Substitutions in a nanobody against a Treponema UPF0033 domain-containing protein

The target was a UPF0033 domain-containing protein from Treponema, with this sequence: MEDYTVDARGLSCPEPVVRTKKAFDAHQNFTVLVDNETSKENVIRFCDKMKAKTAVSADGSDWKISVSK

The starting binder was this nanobody, numbered sequentially along its chain: EVQLVESGGGVVQPGGSLRLSCAASGFTSTPELMYWYRQAAGIERELIASILNDGYSSYVDSVKGRFTISRDNSENTMYLQMNSLRAEDTGLYYCAAFARPSPYSPDYYWYWGQGTLVTVSS

Folding the sequences together gives this model.
């Protein structure tokens, strides 16, 4: 199984979305780590329009967003 | 008022070329992610090409080698150079952006143009 992770914690707009887009182009499945709700919502909004499935879980004060195409 | 306006569509013979433009206005900064989609009659819009503000670009297999996406950030304009056009390329071509409406907004939204029609027929 592919186990690719995009670590976007500590990054400000637009980097969480940009890195998600690049991972989306290269991988069928990946995880995005974000550390704020704004980044979480932006990544989810991007993925939803791109017809990808997302699953979100909390990891302390961070979020993990599992993305599958 | 945020707007995306497409232009450059028209009627062309198979094997011909067209260059589409998408002018972005009303954004206070260059949209970070821009896309071309197309829609043939009776099917959902499909993504065909994308470009980031740094020039990173991607294409679906059906247009690779024939279409080239580019952008001019100083003019807030994105282009699609379409070569070796085929009948199956016929459709309404949409510009899209995933961007913030202002630098004070933390949220990104999808914005869409009205579309420009490309018809490939002999």

Every structure and binding outcome described here was predicted by computation, and none was measured.

The first mutant was Phe98Ile/Arg100Gln, and it was predicted to bind worse than the template, meaning the best design so far, which here was the starting nanobody. In the binder's CDR3 loop, Phe98 had rested against the target's Val17, Arg45 and Phe46, and Arg100 against its Cys13. The mutant could not be placed reliably on the target. Isoleucine may have covered that patch less fully than a flat ring, though losing the arginine could also have mattered.

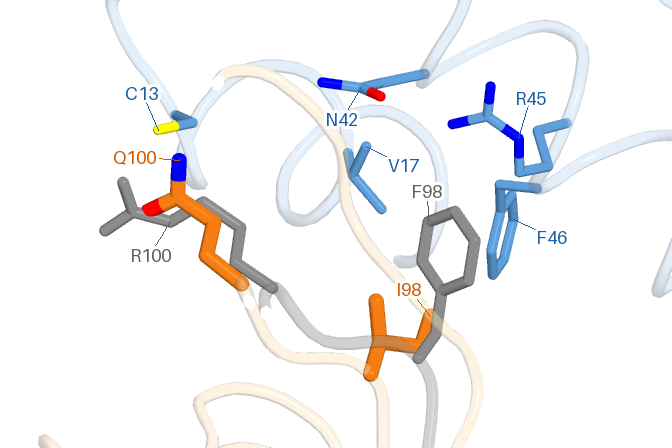
Phe98Ile/Arg100Gln, with old side chains in gray, new ones in orange, and the target's Cys13, Val17, Asn42, Arg45 and Phe46 in blue. Dashes in these pictures mark polar contacts in a single prediction; the text goes by what most predictions agree on, which may be fewer bonds.

When it came to Tyr56Lys, in CDR2, predicted binding got worse. The tyrosine had lain against the target's Lys22 and Asp25 and hydrogen bonded to that aspartate, whereas the mutant had no dependable binding geometry. A lysine could in principle pair with Asp25, but it gave up the ring and brought a positive charge near Lys22, and either could account for the loss.

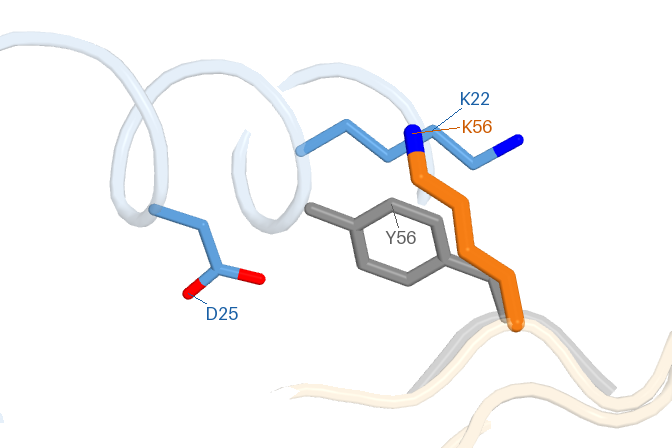
Tyr56Lys overlaid on the template's pose, beside the target's Lys22 and Asp25.

Tyr35Glu/Ser58Met made the nanobody a poorer binder in the prediction. Tyr35 in CDR1 had touched the target's Met50, and Ser58 in CDR2 had hydrogen bonded to its Lys21 and Asp25. The new contacts were too uncertain to read. Still, methionine has no hydroxyl to continue those bonds, and a carboxylate is an unlikely partner for a nonpolar side chain.

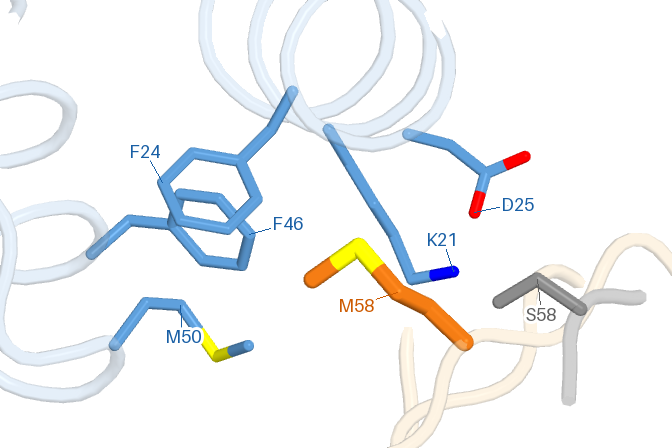
Ser58Met with the target's Lys21, Phe24, Asp25, Phe46 and Met50.

For Tyr56Thr/Phe98Arg, computed affinity was down. This mutant removed rings from separate parts of the interface, one by the target's Lys22 and Asp25, the other by its Val17, Arg45 and Phe46, and no convincing complex emerged. Threonine may have been too short to reach Asp25, while arginine would have set a positive charge beside Arg45.

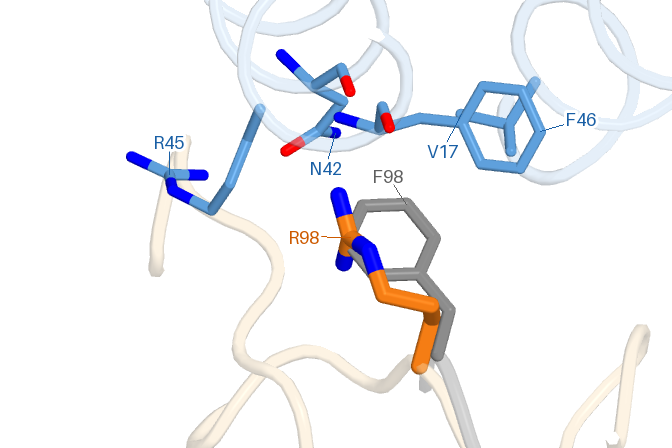
Phe98Arg superposed on the template's pose, with the target's Val17, Asn42, Arg45 and Phe46.

After Tyr56Lys/Trp110Leu, the binder showed a predicted loss of affinity relative to the template. Trp110 in CDR3 had spread across the target's Phe46, Lys49 and Met50, a span that leucine would struggle to cover. But the mutant's placement was uncertain, and Tyr56Lys had already been unfavorable alone, so the cost of the leucine could not be separated out.

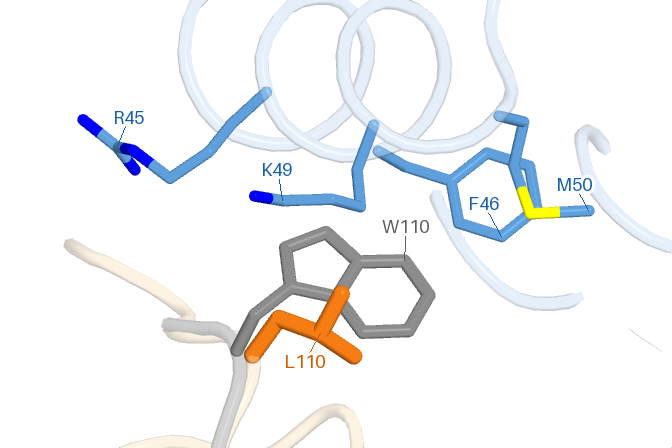
Trp110Leu laid onto the template's pose, near the target's Arg45, Phe46, Lys49 and Met50.

Once Phe98Ile/Tyr108Phe was made, the binder was expected to grip more loosely than the template. Tyr108 in CDR3 had sat against the target's Cys13, Pro14 and Asn42, with backbone hydrogen bonds to Asn42 and Arg45. Phenylalanine keeps both ring and backbone, so suspicion fell more naturally on the isoleucine, shared with the first mutant. Without a trustworthy structure or either substitution tested alone, that remained an inference.

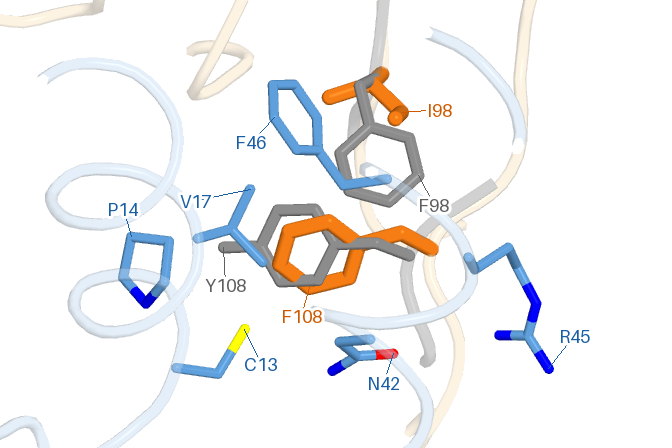
Phe98Ile/Tyr108Phe among the target's Cys13, Pro14, Val17, Asn42, Arg45 and Phe46.

Applied to CDR2, Leu52Glu/Asp54Gln was predicted to be detrimental. Leu52 had leaned on the target's Lys21 and Lys22, and Asp54 had formed a salt bridge with Lys22. The mutant found no well-defined position. Moving the negative charge might look harmless beside lysines, but their long carbon stems also offer nonpolar surface, and this pair probably disturbed both the packing and the charge pairing.

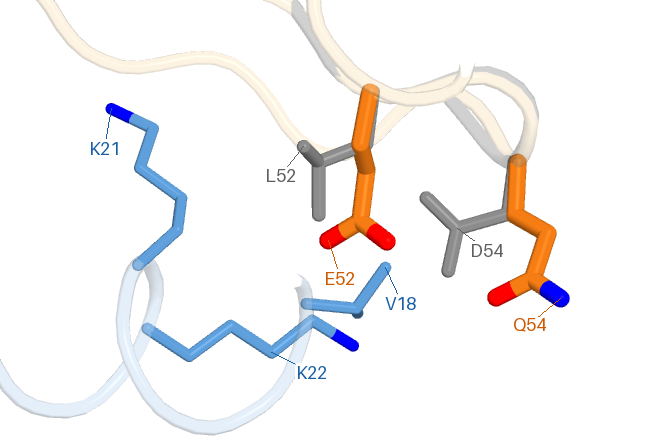
Leu52Glu/Asp54Gln overlaid on the template's pose, with the target's Val18, Lys21 and Lys22.

With Tyr56Thr/Ser58Asp, modelled binding got worse. Both original side chains had hydrogen bonded to the target's Asp25, and Ser58 also to its Lys21. No reliable arrangement was found for their replacements. An aspartate at binder position 58 might attract Lys21, but it would also face the like charge of Asp25, just as the shorter threonine withdrew the tyrosine's support.

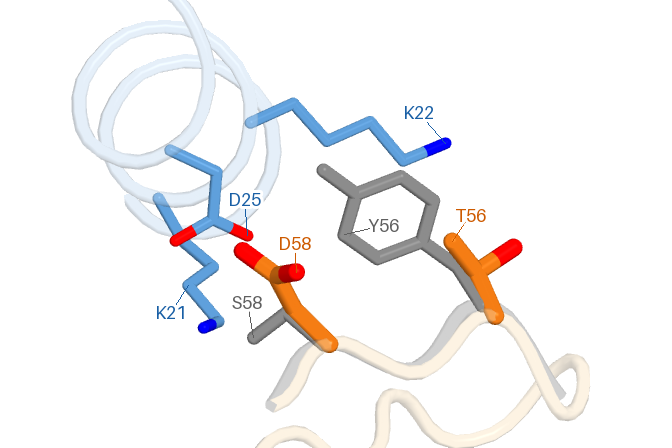
Tyr56Thr/Ser58Asp superposed on the template's pose, beside the target's Lys21, Lys22 and Asp25.

Ser50Trp/Arg100Val made the nanobody bind less well, according to the prediction. Ser50 in CDR2 had hydrogen bonded to the target's Lys21, and Arg100 had reached its Cys13. How the mutant would sit was unresolved. Tryptophan may have crowded a site that suited a small hydroxyl, and valine may have fallen short of the cysteine.

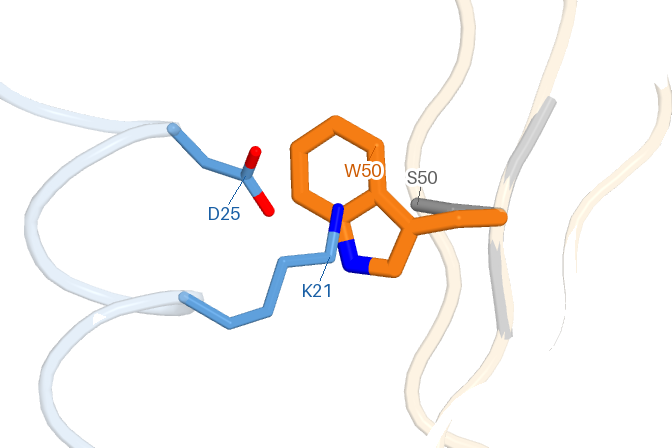
Ser50Trp laid onto the template's pose, next to the target's Lys21 and Asp25.

For Leu52Tyr/Tyr56Trp, predicted affinity went down. The original residues had together covered the target's Lys21, Lys22 and Asp25, along one helix. Both replacements were larger, and tryptophan lacked the hydroxyl suited to bonding with Asp25. The complex was too uncertain to show a clash, but simply adding aromatic bulk here did not appear to help.

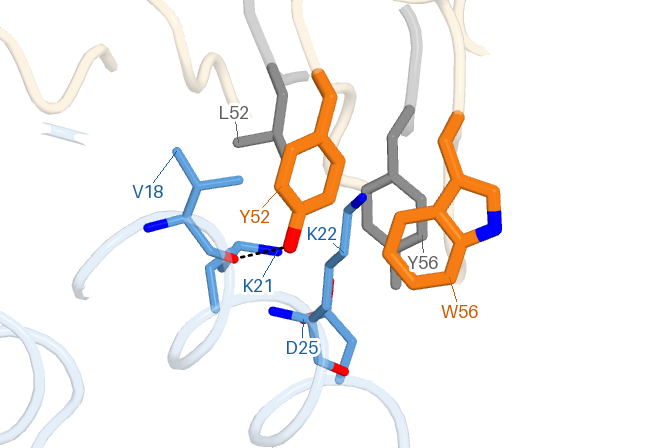
Leu52Tyr/Tyr56Trp with the target's Val18, Lys21, Lys22 and Asp25.

After Asp54Glu/Trp110Tyr, computed affinity fell below the template's. Both substitutions were conservative, yet the mutant had no credible docked arrangement. The longer glutamate may have fitted the salt bridge to the target's Lys22 less well, or tyrosine may have covered less of its Phe46, Lys49 and Met50 than tryptophan had.

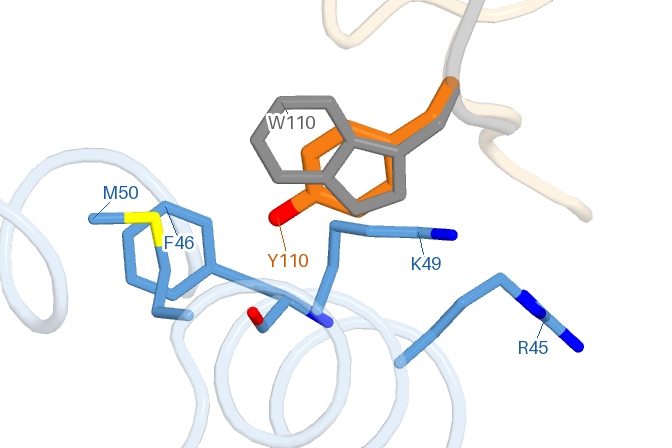
Trp110Tyr overlaid on the template's pose, with the target's Arg45, Phe46, Lys49 and Met50.

With Ser58Gly/Tyr108His in place, the predicted grip on the target was looser. Glycine removed the hydroxyl that had served the target's Lys21 and Asp25, and histidine offered a smaller, more polar ring to its Cys13 and Pro14. Either could have been costly, and the mutant's orientation was too doubtful to say more.

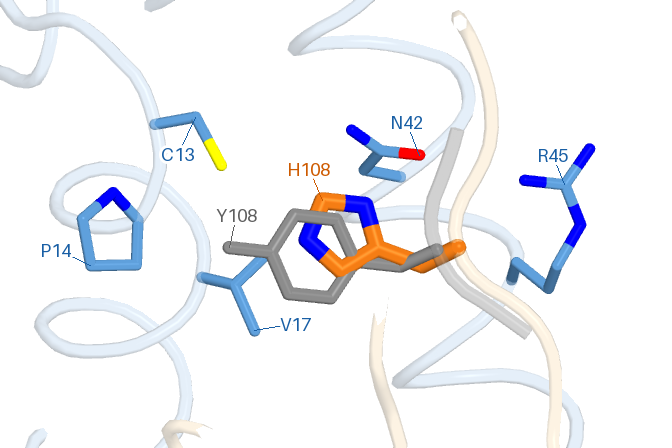
Tyr108His superposed on the template's pose, near the target's Cys13, Pro14, Val17, Asn42 and Arg45.

Applied to CDR3, Tyr108His/Tyr109Gln was predicted to harm binding. Tyr108 had lain against the target's Cys13, Pro14 and Asn42, and Tyr109 against its Arg45. New contacts could not be assigned with confidence. Aromatic rings pack well against both proline and arginine, so trading these neighbors for smaller polar residues plausibly weakened that stretch of the loop.

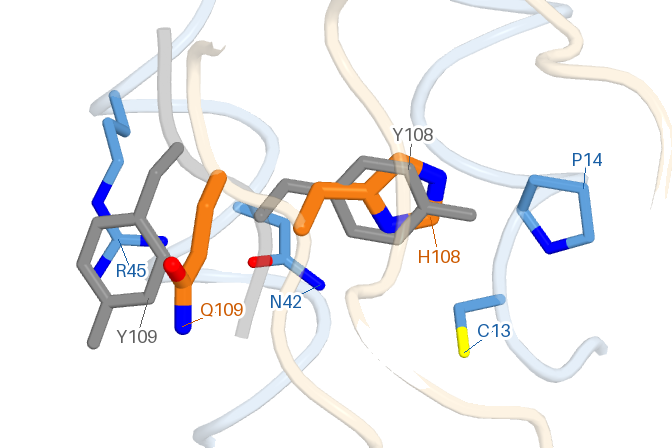
Tyr108His/Tyr109Gln beside the target's Cys13, Pro14, Asn42 and Arg45.

As for Ser50Gln/Tyr108Glu, predicted binding got worse, so the starting nanobody was still the template. Glutamine can hydrogen bond, but may have been too long to meet the target's Lys21 as serine had. Glutamate would have put a charge against the largely nonpolar Cys13 and Pro14 of the target. No clear binding mode was available to check either idea.

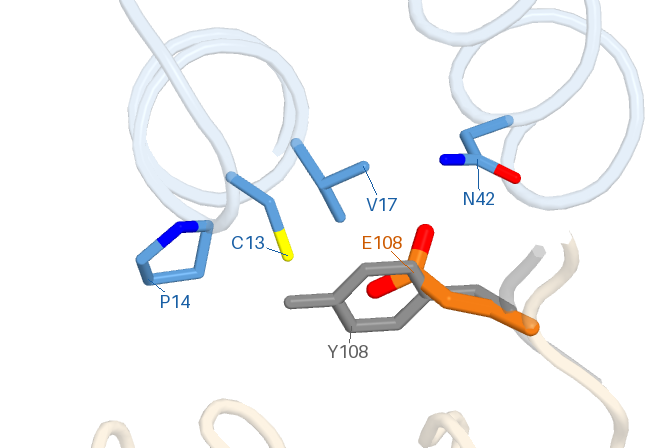
Tyr108Glu laid onto the template's pose, with the target's Cys13, Pro14, Val17 and Asn42.

For Pro106Gln/Tyr108Leu, computed affinity was sharply up, and this mutant became the template. Pro106 in CDR3 had touched the target's Thr38, whereas glutamine lay against Cys13 and kept the backbone hydrogen bond to Asn42. Leu108 preserved the tyrosine's packing and backbone bonds and also reached the target's Val17. Elsewhere, the binder's Leu33 lost contact with the target's Phe46. A fully nonpolar side chain may have suited the patch around Pro14 and Val17, and removing proline may have let the loop settle differently, but the gain belonged to the pair.

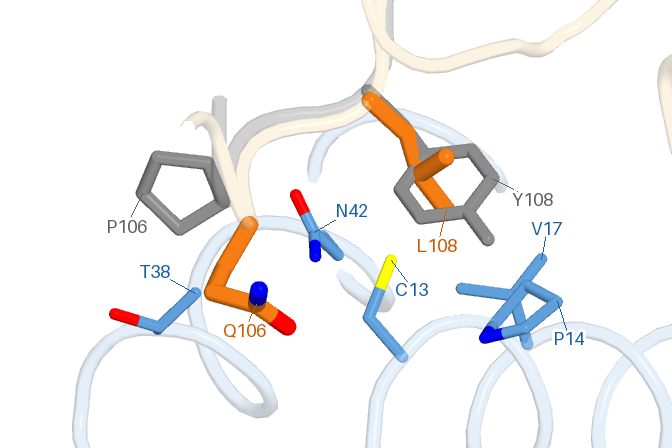
Pro106Gln/Tyr108Leu among the target's Cys13, Pro14, Val17, Thr38 and Asn42.

After Tyr35His, the binder showed a predicted gain in affinity over the new template, and the substitution was carried forward. Local contacts did not explain this, since tyrosine had rested on the target's Met50 and histidine only grazed its Phe46. However, the binder's Leu33 regained contact with Phe46, and its Trp110 acquired a hydrogen bond to the backbone of the target's Arg45. Perhaps the smaller ring gave these neighbors room to fit more closely.

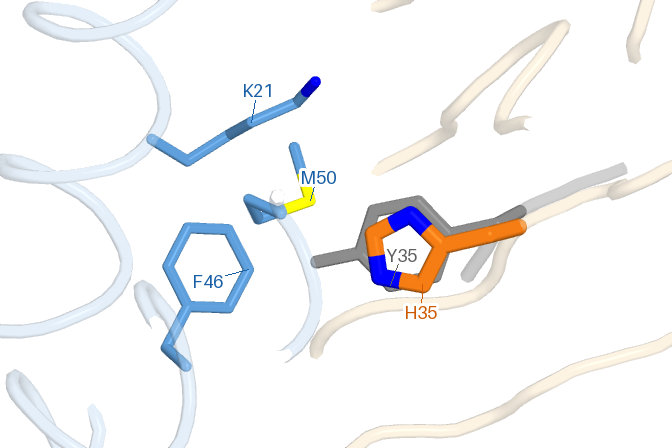
Tyr35His with the target's Lys21, Phe46 and Met50.

Once Phe98Tyr was made, the binder was expected to grip about as tightly as the template, which therefore kept its phenylalanine. Tyrosine retained the packing against the target's Val17, Arg45 and Phe46 and added hydrogen bonds to the backbone of Asn42 and Phe46. Meanwhile, the binder's Leu108 lost contact with the target's Pro14. That loss, or the cost of stripping water from the hydroxyl, may have offset the new bonds.

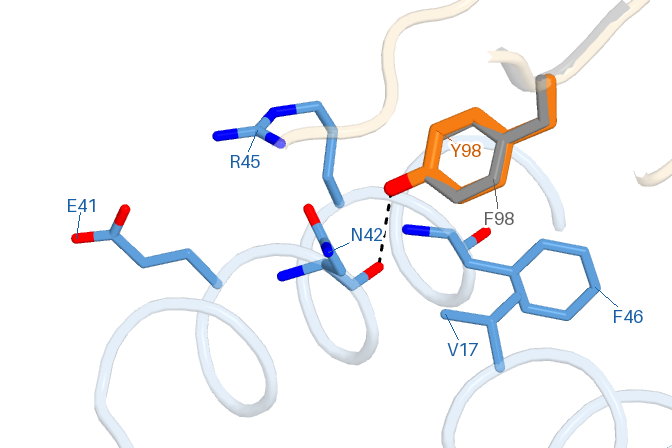
Phe98Tyr beside the target's Val17, Glu41, Asn42, Arg45 and Phe46.

Applied to the same template, Arg100Tyr/Trp110Glu was predicted to be severely detrimental and was not kept. Arg100 had by then been hydrogen bonding to the backbone of the target's Cys13. Trp110 had bonded to the backbone of its Arg45 while covering Phe46, Lys49 and Met50. The mutant could not be positioned with any certainty. Glutamate might pair with Lys49, but could hardly replace that broad ring, and the loss of the arginine may have added to the damage.

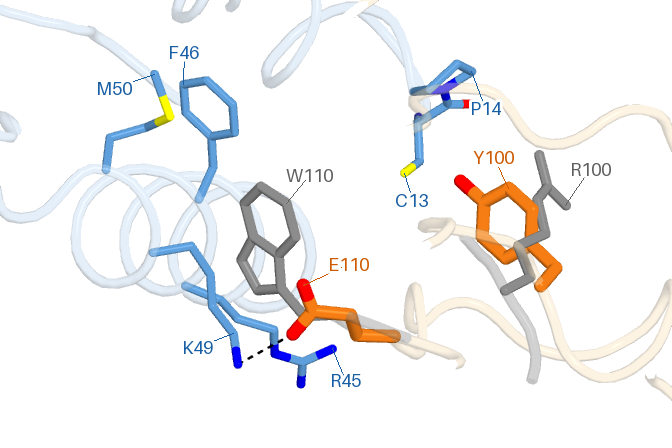
Arg100Tyr/Trp110Glu with the target's Cys13, Pro14, Arg45, Phe46, Lys49 and Met50.

When it came to Leu33Phe/Leu108Phe, predicted binding got better, and both substitutions were kept. In CDR1, Leu33 had touched the target's Val17, Lys21 and Phe46. Phenylalanine gave up Lys21 and added Pro14 and Val18, making its surroundings more uniformly nonpolar. Phe108 lost the target's Val17 but retained Cys13, Pro14, Asn42 and the backbone hydrogen bonds. The contacts suggested position 33 as the source of the gain, although no mutant isolated it.

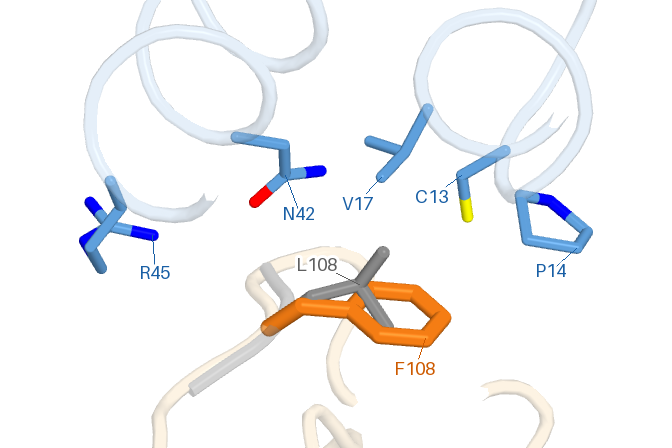
Leu108Phe near the target's Cys13, Pro14, Val17, Asn42 and Arg45.

That mutant was the best of the series. It differed from the starting nanobody by Leu33Phe/Tyr35His/Pro106Gln/Tyr108Phe and was predicted to bind far better, with a confidently modelled interface.

Its sequence was: EVQLVESGGGVVQPGGSLRLSCAASGFTSTPEFMHWYRQAAGIERELIASILNDGYSSYVDSVKGRFTISRDNSENTMYLQMNSLRAEDTGLYYCAAFARPSPYSQDFYWYWGQGTLVTVSS

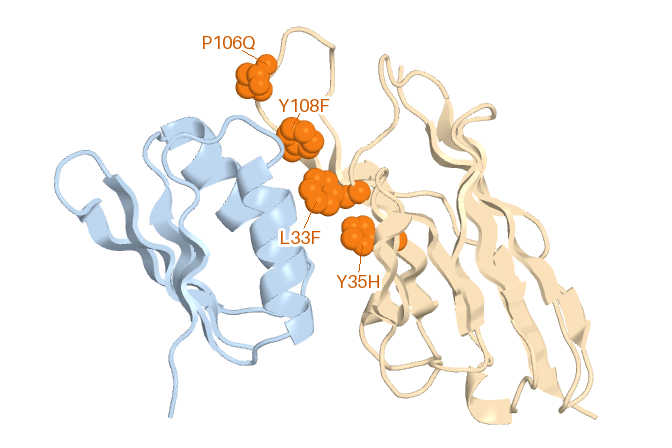
The whole final complex, with the target in pale blue, the binder in pale orange, and side chains that differ from the start as orange spheres.

So what did this target want from a binder? The predictions favored broad nonpolar cover over its Cys13, Pro14, Val17, Val18 and Phe46. The binder supplied that with phenylalanine at 33, phenylalanine or equally tyrosine at 98, and phenylalanine or leucine at 108. Trp110 extended the cover to the target's Lys49 and Met50, Tyr109 lay against its Arg45, and backbone hydrogen bonds tied CDR3 to its Asn42 and Arg45. Histidine was preferred to tyrosine at binder position 35, and glutamine at 106 was favored as part of a pair.

Along the target's charged Lys21, Lys22 and Asp25, the predictions favored keeping CDR2 as it was, with small hydroxyls at 50 and 58, leucine at 52, aspartate at 54 and tyrosine at 56. The binder's framework also took part in the final model, though it was never varied: Tyr37 and Trp112 met the target's Lys49, Leu47 touched its Met50, and Glu44 formed a salt bridge with its Lys51.

The predictions disfavored mutants that shrank the rings at binder positions 98 and 110, put a charge at 98, 108 or 110, or altered the size or charge of the CDR2 contacts. Most of those substitutions came in pairs, so the warnings apply most firmly to the combinations tried, and only Tyr56Lys was unfavorable in a test of its own.